# A two-helix minibinder against an HTH cro/C1-type protein

A histidine that follows two consecutive prolines marks this site on an HTH cro/C1-type domain-containing protein. A 90-residue minibinder laid its two helices across the surrounding surface, and a script mutated it, always starting from the best design so far, the parent. All structures and effects came from computation, and none was measured by experiment.

Target sequence: MAKNQQETHKIQAWSLINRKYLGQGVRVKRFRRPKRSQIRNRVLLAILMAKDMKLSRLAEELSVSSRSVSAWVYEGRIPSRTNLDKVCRHLGYPPHILFNEALLRQSPIVCQPTPSRFMKRTLAHSPQHNAILTGLCMVYDFSVTDVSIWIGVHPGTFRKWLHHCHLPTLALQEKAENFFRIPRHILFADCELH

Starting binder: HSEQEEAEEAIRRRMRRRRRQFYAESEPLGLDFYDKIQAIKAAASSMSEEEVEERLERARAEFLRKMSRLDEEHRRALEEDEEELRRLRR

This is the structural model for those sequences.
Amino acid sequence: MAKNQQETHKIQAWSLINRKYLGQGVRVKRFRRPKRSQIRNRVLLAILMAKDMKLSRLAEELSVSSRSVSAWVYEGRIPSRTNLDKVCRHLGYPPHILFNEALLRQSPIVCQPTPSRFMKRTLAHSPQHNAILTGLCMVYDFSVTDVSIWIGVHPGTFRKWLHHCHLPTLALQEKAENFFRIPRHILFADCELH
Amino acid sequence: HSEQEEAEEAIRRRMRRRRRQFYAESEPLGLDFYDKIQAIKAAASSMSEEEVEERLERARAEFLRKMSRLDEEHRRALEEDEEELRRLRR
């Protein structure tokens, strides 16, 4: 009985995710579907979106081609050692966070990344925000409410994770890990690195 | 100012130190794995596709084994810290 309720909750959470990413074309299917991107390195893209940094600007700042940066994000290419050192130093993250091989081997996510006005307010309020988690919400176009429901926390609690890099208990970190399918050490890295 | 508040802050400080140590120890593991992958790819023209894939899988397995051990050690230590914090708040 309790096991069936847990399975129903998981199915509802997956249904919400599927509606966000598979069903966003439903609103448009009367006319045309919006284009979606296949993204292999969602963590790198999340960091860039949270920092409001375009791929072309990153390429310019690193003195690398825009095609190389695009390949890092969309094709999941791991840069040469020289460029790996450049991008990791520039963004402030170690290589196993920006270019996690196990994550890059996963199937690409298919979504329409969009900056959210809620997420931009987060950046304006706190320099100590969780950029990775915030950026993942932008990549997947999740609201605070969407994530809060799946993880089982109050939206105000989730906002503290985003705005102030509040580190939740290990159990809650593991729920976030299951939701995003990203190791907790990556999801909450900003709480340590900054 | 209370003894309890000081004890809680000491535990939180220890938890922050454990996290910093995890990132300090995990970074070189990641770099070593990346270097092994690049070396295998550089030698790929002198090996069959089967040999290349076998060597890549061995490097992945070794990296995952090392990272899993580090993660489990860190998880266990943090669980103990969280339990100690709960006992102080009873």

## Helix 1, from target Glu101 to Ile78

F33L shortened a helix 1 phenylalanine that had rested on target Glu101. Predicted binding was stronger, and the mutant became the parent. Leu33 only grazed the glutamate, while binder Ile37 came to pack against it. The smaller side chain may have let the helix settle differently, though the contacts offered no clear explanation.

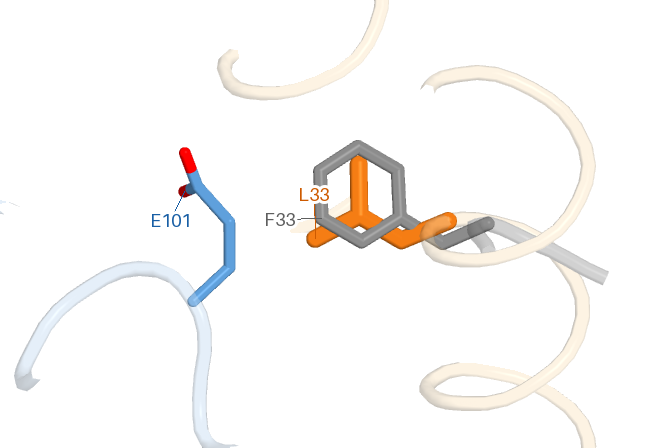
F33L beside target Glu101, with the old side chain gray, the new one orange and the target's residues blue. Throughout, dashed lines are the polar contacts of just the one model drawn; a bond that most other predictions lack is treated as absent in the text.

G30F+F63Y+L78M changed a helix 1 glycine that had brushed target His96, along with two helix 2 residues lacking steady target contacts. Predicted affinity rose sharply, and all three mutations were kept. Phe30 lay against target Pro95, His96 and Phe99, whereas Tyr63 skimmed target Asn100 and Met78 stayed clear. Binder Leu33 also took over from Ile37 against Glu101. Filling the space above a glycine with an aromatic ring, next to other rings, was the likeliest source of the gain, although G30F was never tested alone.

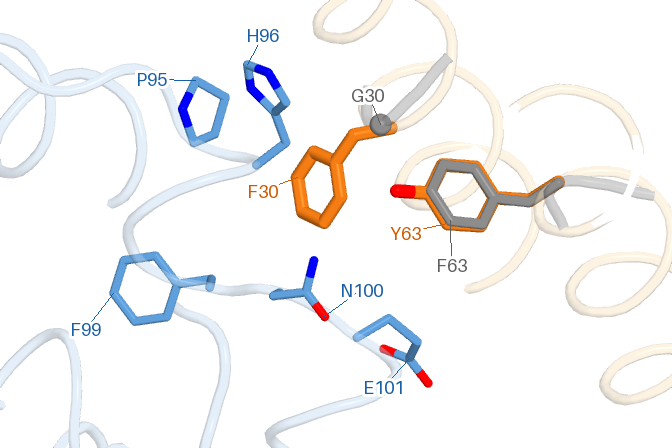
G30F and F63Y with target Pro95, His96, Phe99, Asn100 and Glu101.

In Q21E+Q38L+E79A, neither helix 1 glutamine had held a steady contact, while Glu79 on helix 2 had packed on target Leu170. The combination was predicted to be advantageous and was carried forward. Leu38 reached target Ile78, as did binder Ile37. Binder Tyr34 added packing on target Pro79 but lost a hydrogen bond to the Arg81 backbone, and binder Tyr23 gained a backbone hydrogen bond with His96. Glu21 made no steady contact, and Ala79 hardly reached Leu170. Better nonpolar cover for the target's Ile78 loop plausibly helped, but the three effects could not be separated.

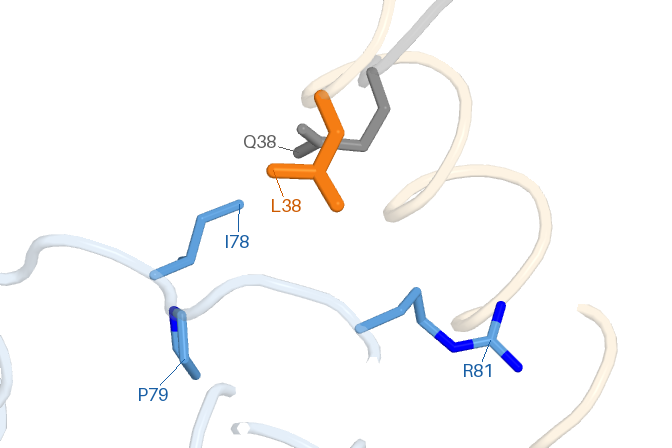
Q38L next to target Ile78, Pro79 and Arg81.

## The binder's periphery and the helix 2 face

I11V+K41N+L88I altered three binder residues with no lasting target contact. The mutant scored level with the parent, which stayed in place. The replacements were equally detached, and a new salt bridge between binder Glu53 and target Arg105 brought no evident benefit.

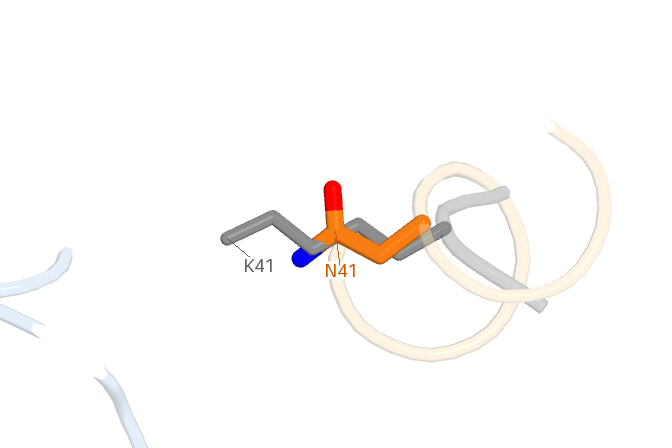
K41N, with no target residue near enough to be drawn.

R76Q+A79L+E83A involved helix 2, where Ala79 had lightly touched target Leu170 and the other two residues had no steady partner. Predicted binding was essentially unchanged, so the mutations were not kept. Leu79 did pack on Leu170, while Gln76 and Ala83 remained free. That extra nonpolar contact was apparently worth little, unless the accompanying mutations offset it.

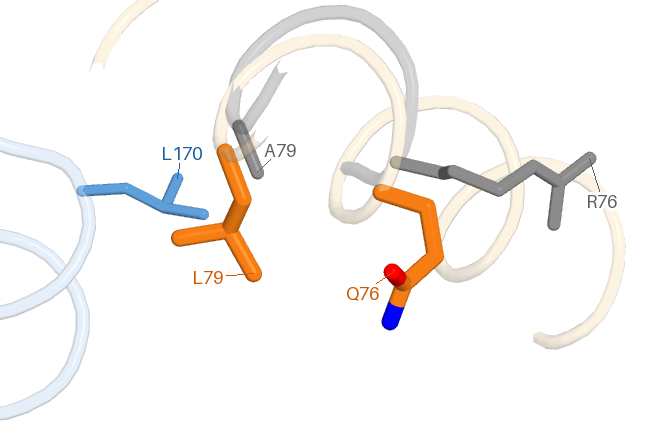
A79L and R76Q near target Leu170.

D71Y replaced the helix 2 aspartate that formed a salt bridge with target Arg184. The mutant was predicted to bind worse and was dropped. Tyr71 made only glancing contact with target Glu177 and Arg184, and binder Arg75 lost its packing on Leu170. A bulky, neutral ring seemed a poor substitute for a compact negative charge facing an arginine.

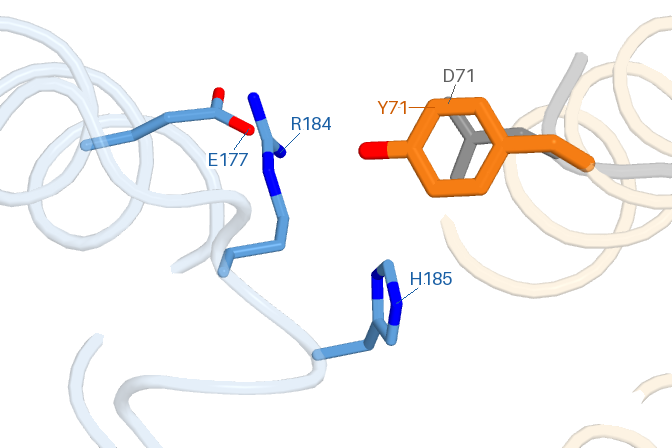
D71Y among target Glu177, Arg184 and His185.

I11V, now on its own, trimmed a helix 1 residue that lay away from the interface. It was predicted to be tolerated, without displacing the parent. Val11 made no steady contact either, so the missing methyl group probably mattered little to the target.

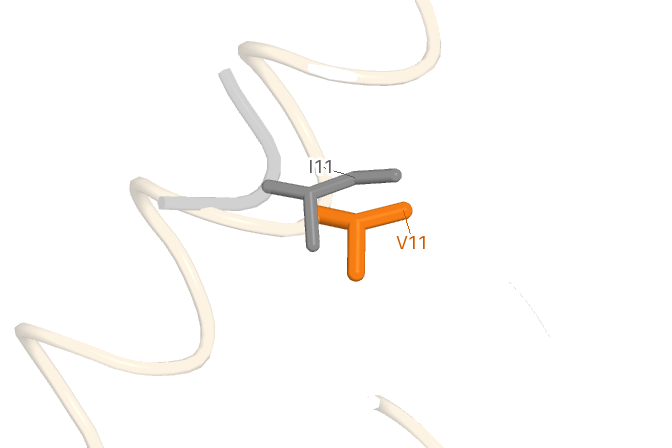
I11V, with no target residue close enough to appear.

R60I removed a helix 2 arginine that had packed against target Arg105, bringing two positive charges close together. Predicted affinity stayed about the same, and the parent was retained. Ile60 packed on target Leu104 instead, while binder Ile37 slipped off target Ile78. Any relief from charge repulsion was perhaps small or cancelled by the other shifts.

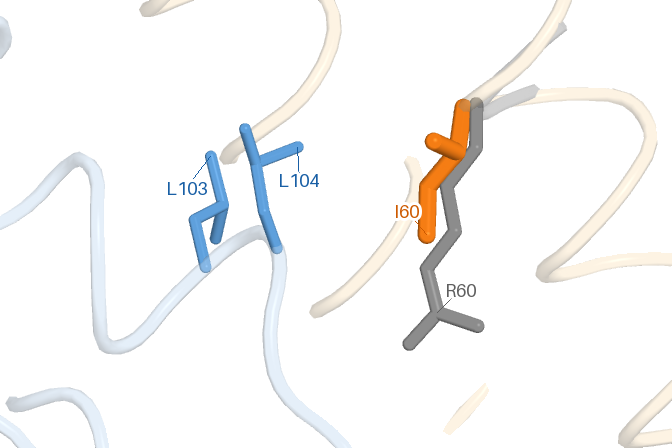
R60I near target Leu103 and Leu104, with the old binder laid onto the new pose.

## Around target Pro79, Arg81 and Pro95

Y34V cut back a helix 1 tyrosine that had spread across target Ile78, Pro79, Arg81 and Leu84 and hydrogen-bonded to the Pro79 backbone. Predicted binding was weaker, and the tyrosine stayed. Val34 reached only Ile78, and binder Ile37 and Leu38 both lost that residue. New contacts elsewhere, including binder Leu31 against Arg81, did not compensate. Valine presumably lacked both the reach to cover this patch and a hydroxyl to bond with its backbone.

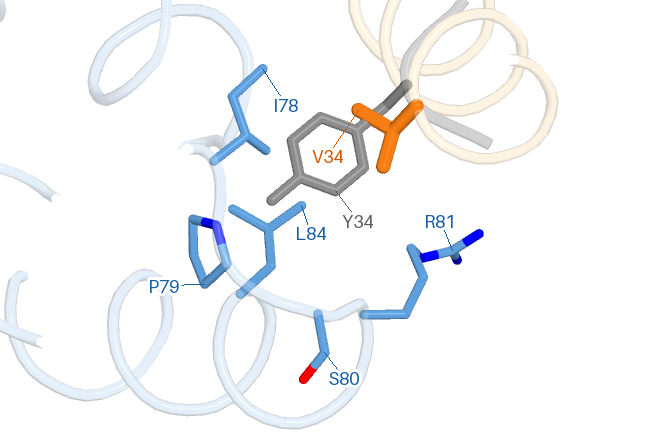
Y34V against target Ile78, Pro79, Ser80, Arg81 and Leu84.

E27N+D35N+E57D changed three acidic binder residues. Glu27 had packed on target Pro95 and His96, Asp35 had paired with target Arg81, and Glu57 had no steady partner. Predicted affinity fell steeply, and the mutant was discarded. The complex could not be modelled with confidence, leaving no new contacts to read. Neutralizing Asp35 or shortening Glu27 could each have contributed.

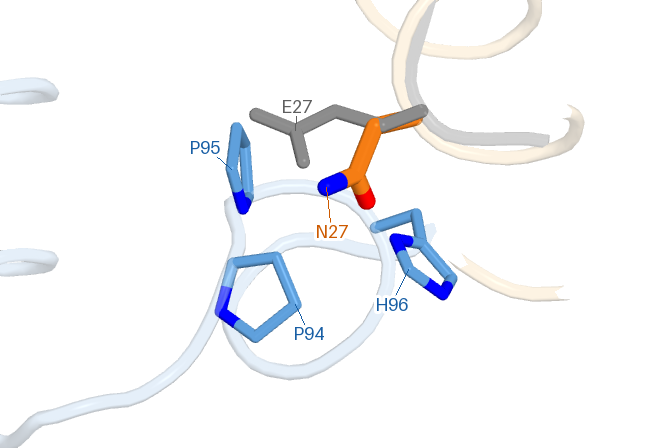
E27N beside target Pro94, Pro95 and His96.

Before L31V+R60D+A79F, binder Leu31 had sat on target Pro95, Arg60 had leaned on target Arg105, and Ala79 had just reached target Leu170. This set was predicted to be highly damaging and was rejected. No reliable placement of the binder emerged. Valine is shorter than leucine and less suited to a helix, but the new charge at 60 or the bulk at 79 might also have been responsible.

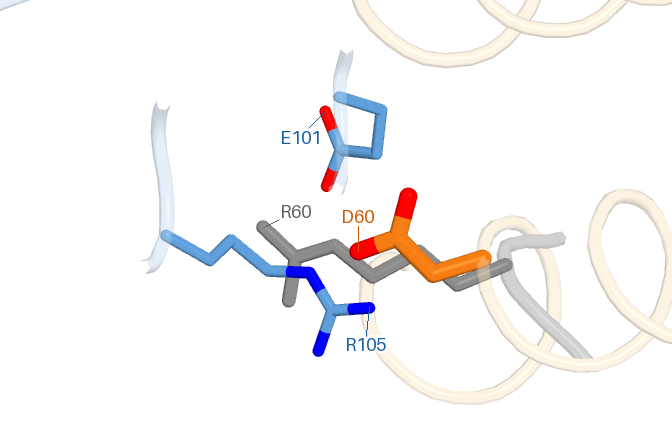
R60D near target Glu101 and Arg105, with the mutant laid onto the parent's pose.

L31A+E57A+R60S shrank the same binder residues facing target Pro95 and Arg105, together with the unengaged Glu57. It scored far below the parent and was set aside. Again the binding mode was uncertain. Since isoleucine had been tolerated at 60, suspicion fell on the loss of Leu31's packing, though serine need not behave like isoleucine.

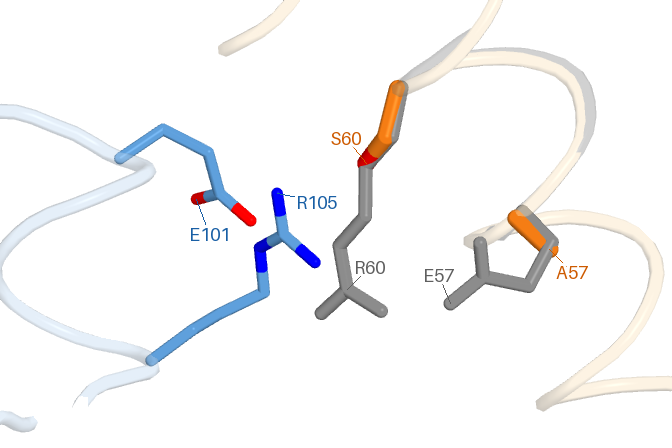
R60S and E57A near target Glu101 and Arg105, with the mutant placed on the parent's pose.

## The flanks, toward target His185, Leu170 and Arg105

Y23N+L31D+R60K combined changes at binder positions 31 and 60, opposite target Pro95 and Arg105, with replacement of a helix 1 tyrosine. Tyr23 had packed on target Ile97, His185, Ala189 and Glu192, with hydrogen bonds involving His96 and the His185 backbone. The mutant was predicted to bind much worse and went no further. The binder shifted position, none of the new residues held a steady contact, and binder Ser26 and Glu27 let go of His96. Swapping two large, mostly nonpolar side chains for small polar ones probably removed much of what held helix 1 in place.

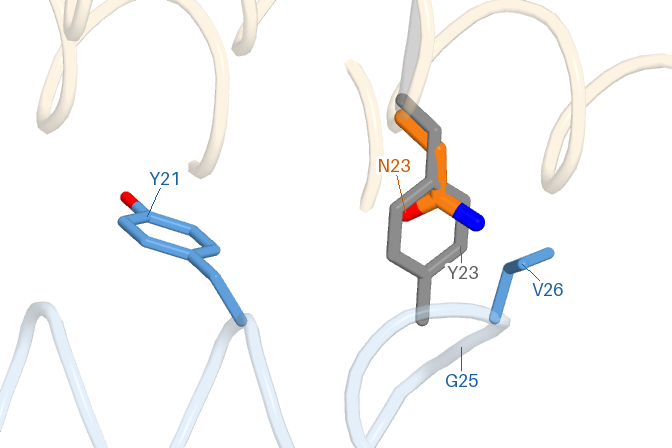
Y23N with target Tyr21, Gly25 and Val26, the old binder laid onto the new pose.

R20H+L38E+E82I spanned the interface. Binder Arg20 had grazed target Glu192, Leu38 had packed on target Ile78, and Glu82 had rested on target Thr169 and Leu170 while hydrogen-bonding to the Leu170 backbone. Predicted affinity fell, and the parent stood. His20 and Glu38 found no steady partners, and Ile82 scarcely touched Leu170. A charged glutamate is a poor match for isoleucine, and an isoleucine side chain cannot hydrogen-bond, so the changes at 38 and 82 both offered plausible reasons.

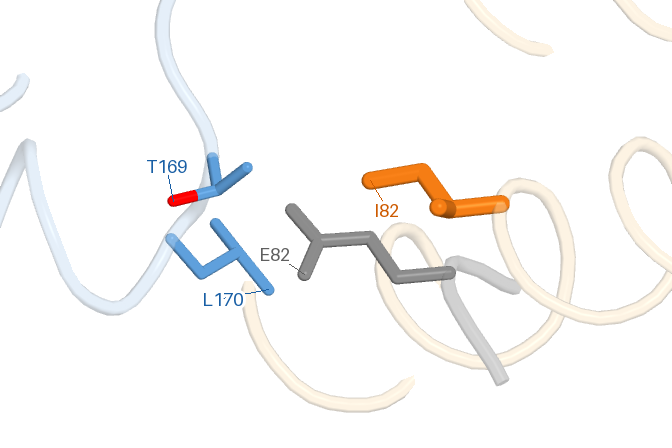
E82I beside target Thr169 and Leu170.

D35P+D71H+A79M replaced the binder aspartates paired with target Arg81 and Arg184, plus the alanine at the edge of target Leu170. Predicted binding was far weaker, and none of the mutations was adopted. The model gave no trustworthy arrangement of the two proteins. Both acidic partners were gone, and a proline could also have distorted helix 1, so the cause remained ambiguous.

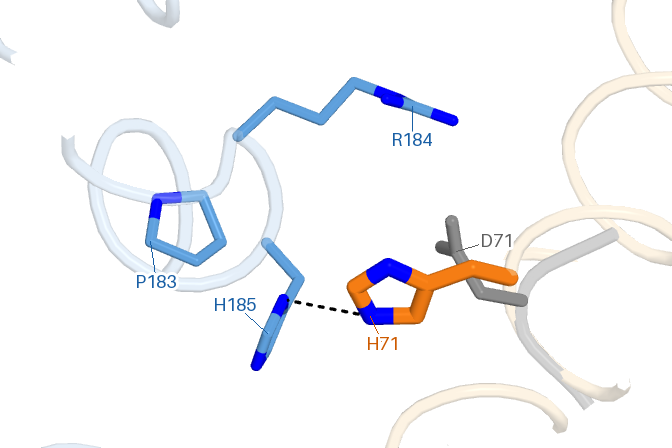
D71H near target Pro183, Arg184 and His185.

R60Q put a neutral, polar side chain in place of the binder arginine lying against target Arg105. The mutation was predicted to be tolerated, and the parent was left as it was. Gln60 packed on target Leu104 and hydrogen-bonded to the Leu103 backbone. With arginine, isoleucine and glutamine faring alike, this position appeared to accept quite different chemistry.

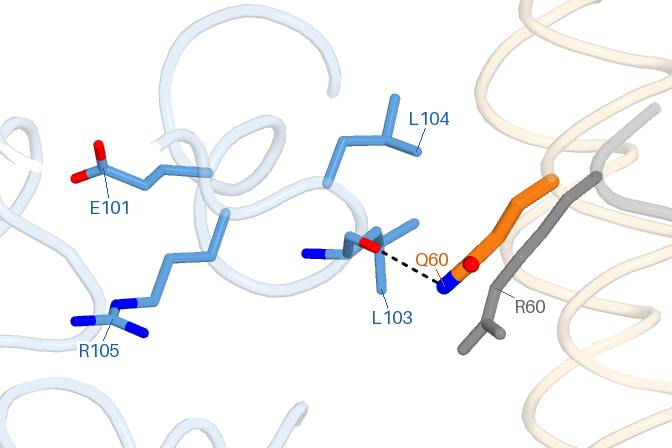
R60Q among target Glu101, Leu103, Leu104 and Arg105.

## What the target wants from a binder

The best design carried F33L+G30F+F63Y+L78M+Q21E+Q38L+E79A. It was predicted to bind far better than the starting binder, with a confidently modelled interface.

Final binder: HSEQEEAEEAIRRRMRRRRREFYAESEPLFLDLYDKILAIKAAASSMSEEEVEERLERARAEYLRKMSRLDEEHRRAMAEDEEELRRLRR

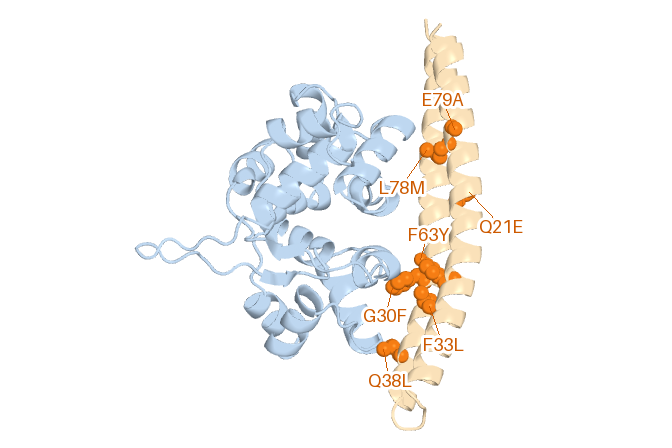
The final complex, with the target pale blue, the binder pale orange and the side chains that differ from the start as orange spheres.

The predictions favored large aromatic and aliphatic side chains along binder helix 1: Tyr23 against target His185 and Ala189, Phe30 and Leu31 over target Pro95, and Tyr34 and Leu38 on the target's Ile78 loop. At 33, leucine was preferred to phenylalanine. Around this core, they favored keeping binder Asp71 opposite target Arg184, Asp35 opposite Arg81, and Glu82 at the Leu170 backbone. Among the retained contacts, Tyr34 and Asp71 had the firmest support, because each was mutated alone.

Binder positions 11 and 60 allowed some freedom, and leucine at 79 brought no evident gain. The predictions argued against shrinking Tyr34 or giving up Asp71's charge. They also counted against small or polar replacements at 23 and 31, a charge at 38 and loss of Asp35, although that evidence came only from combined mutations.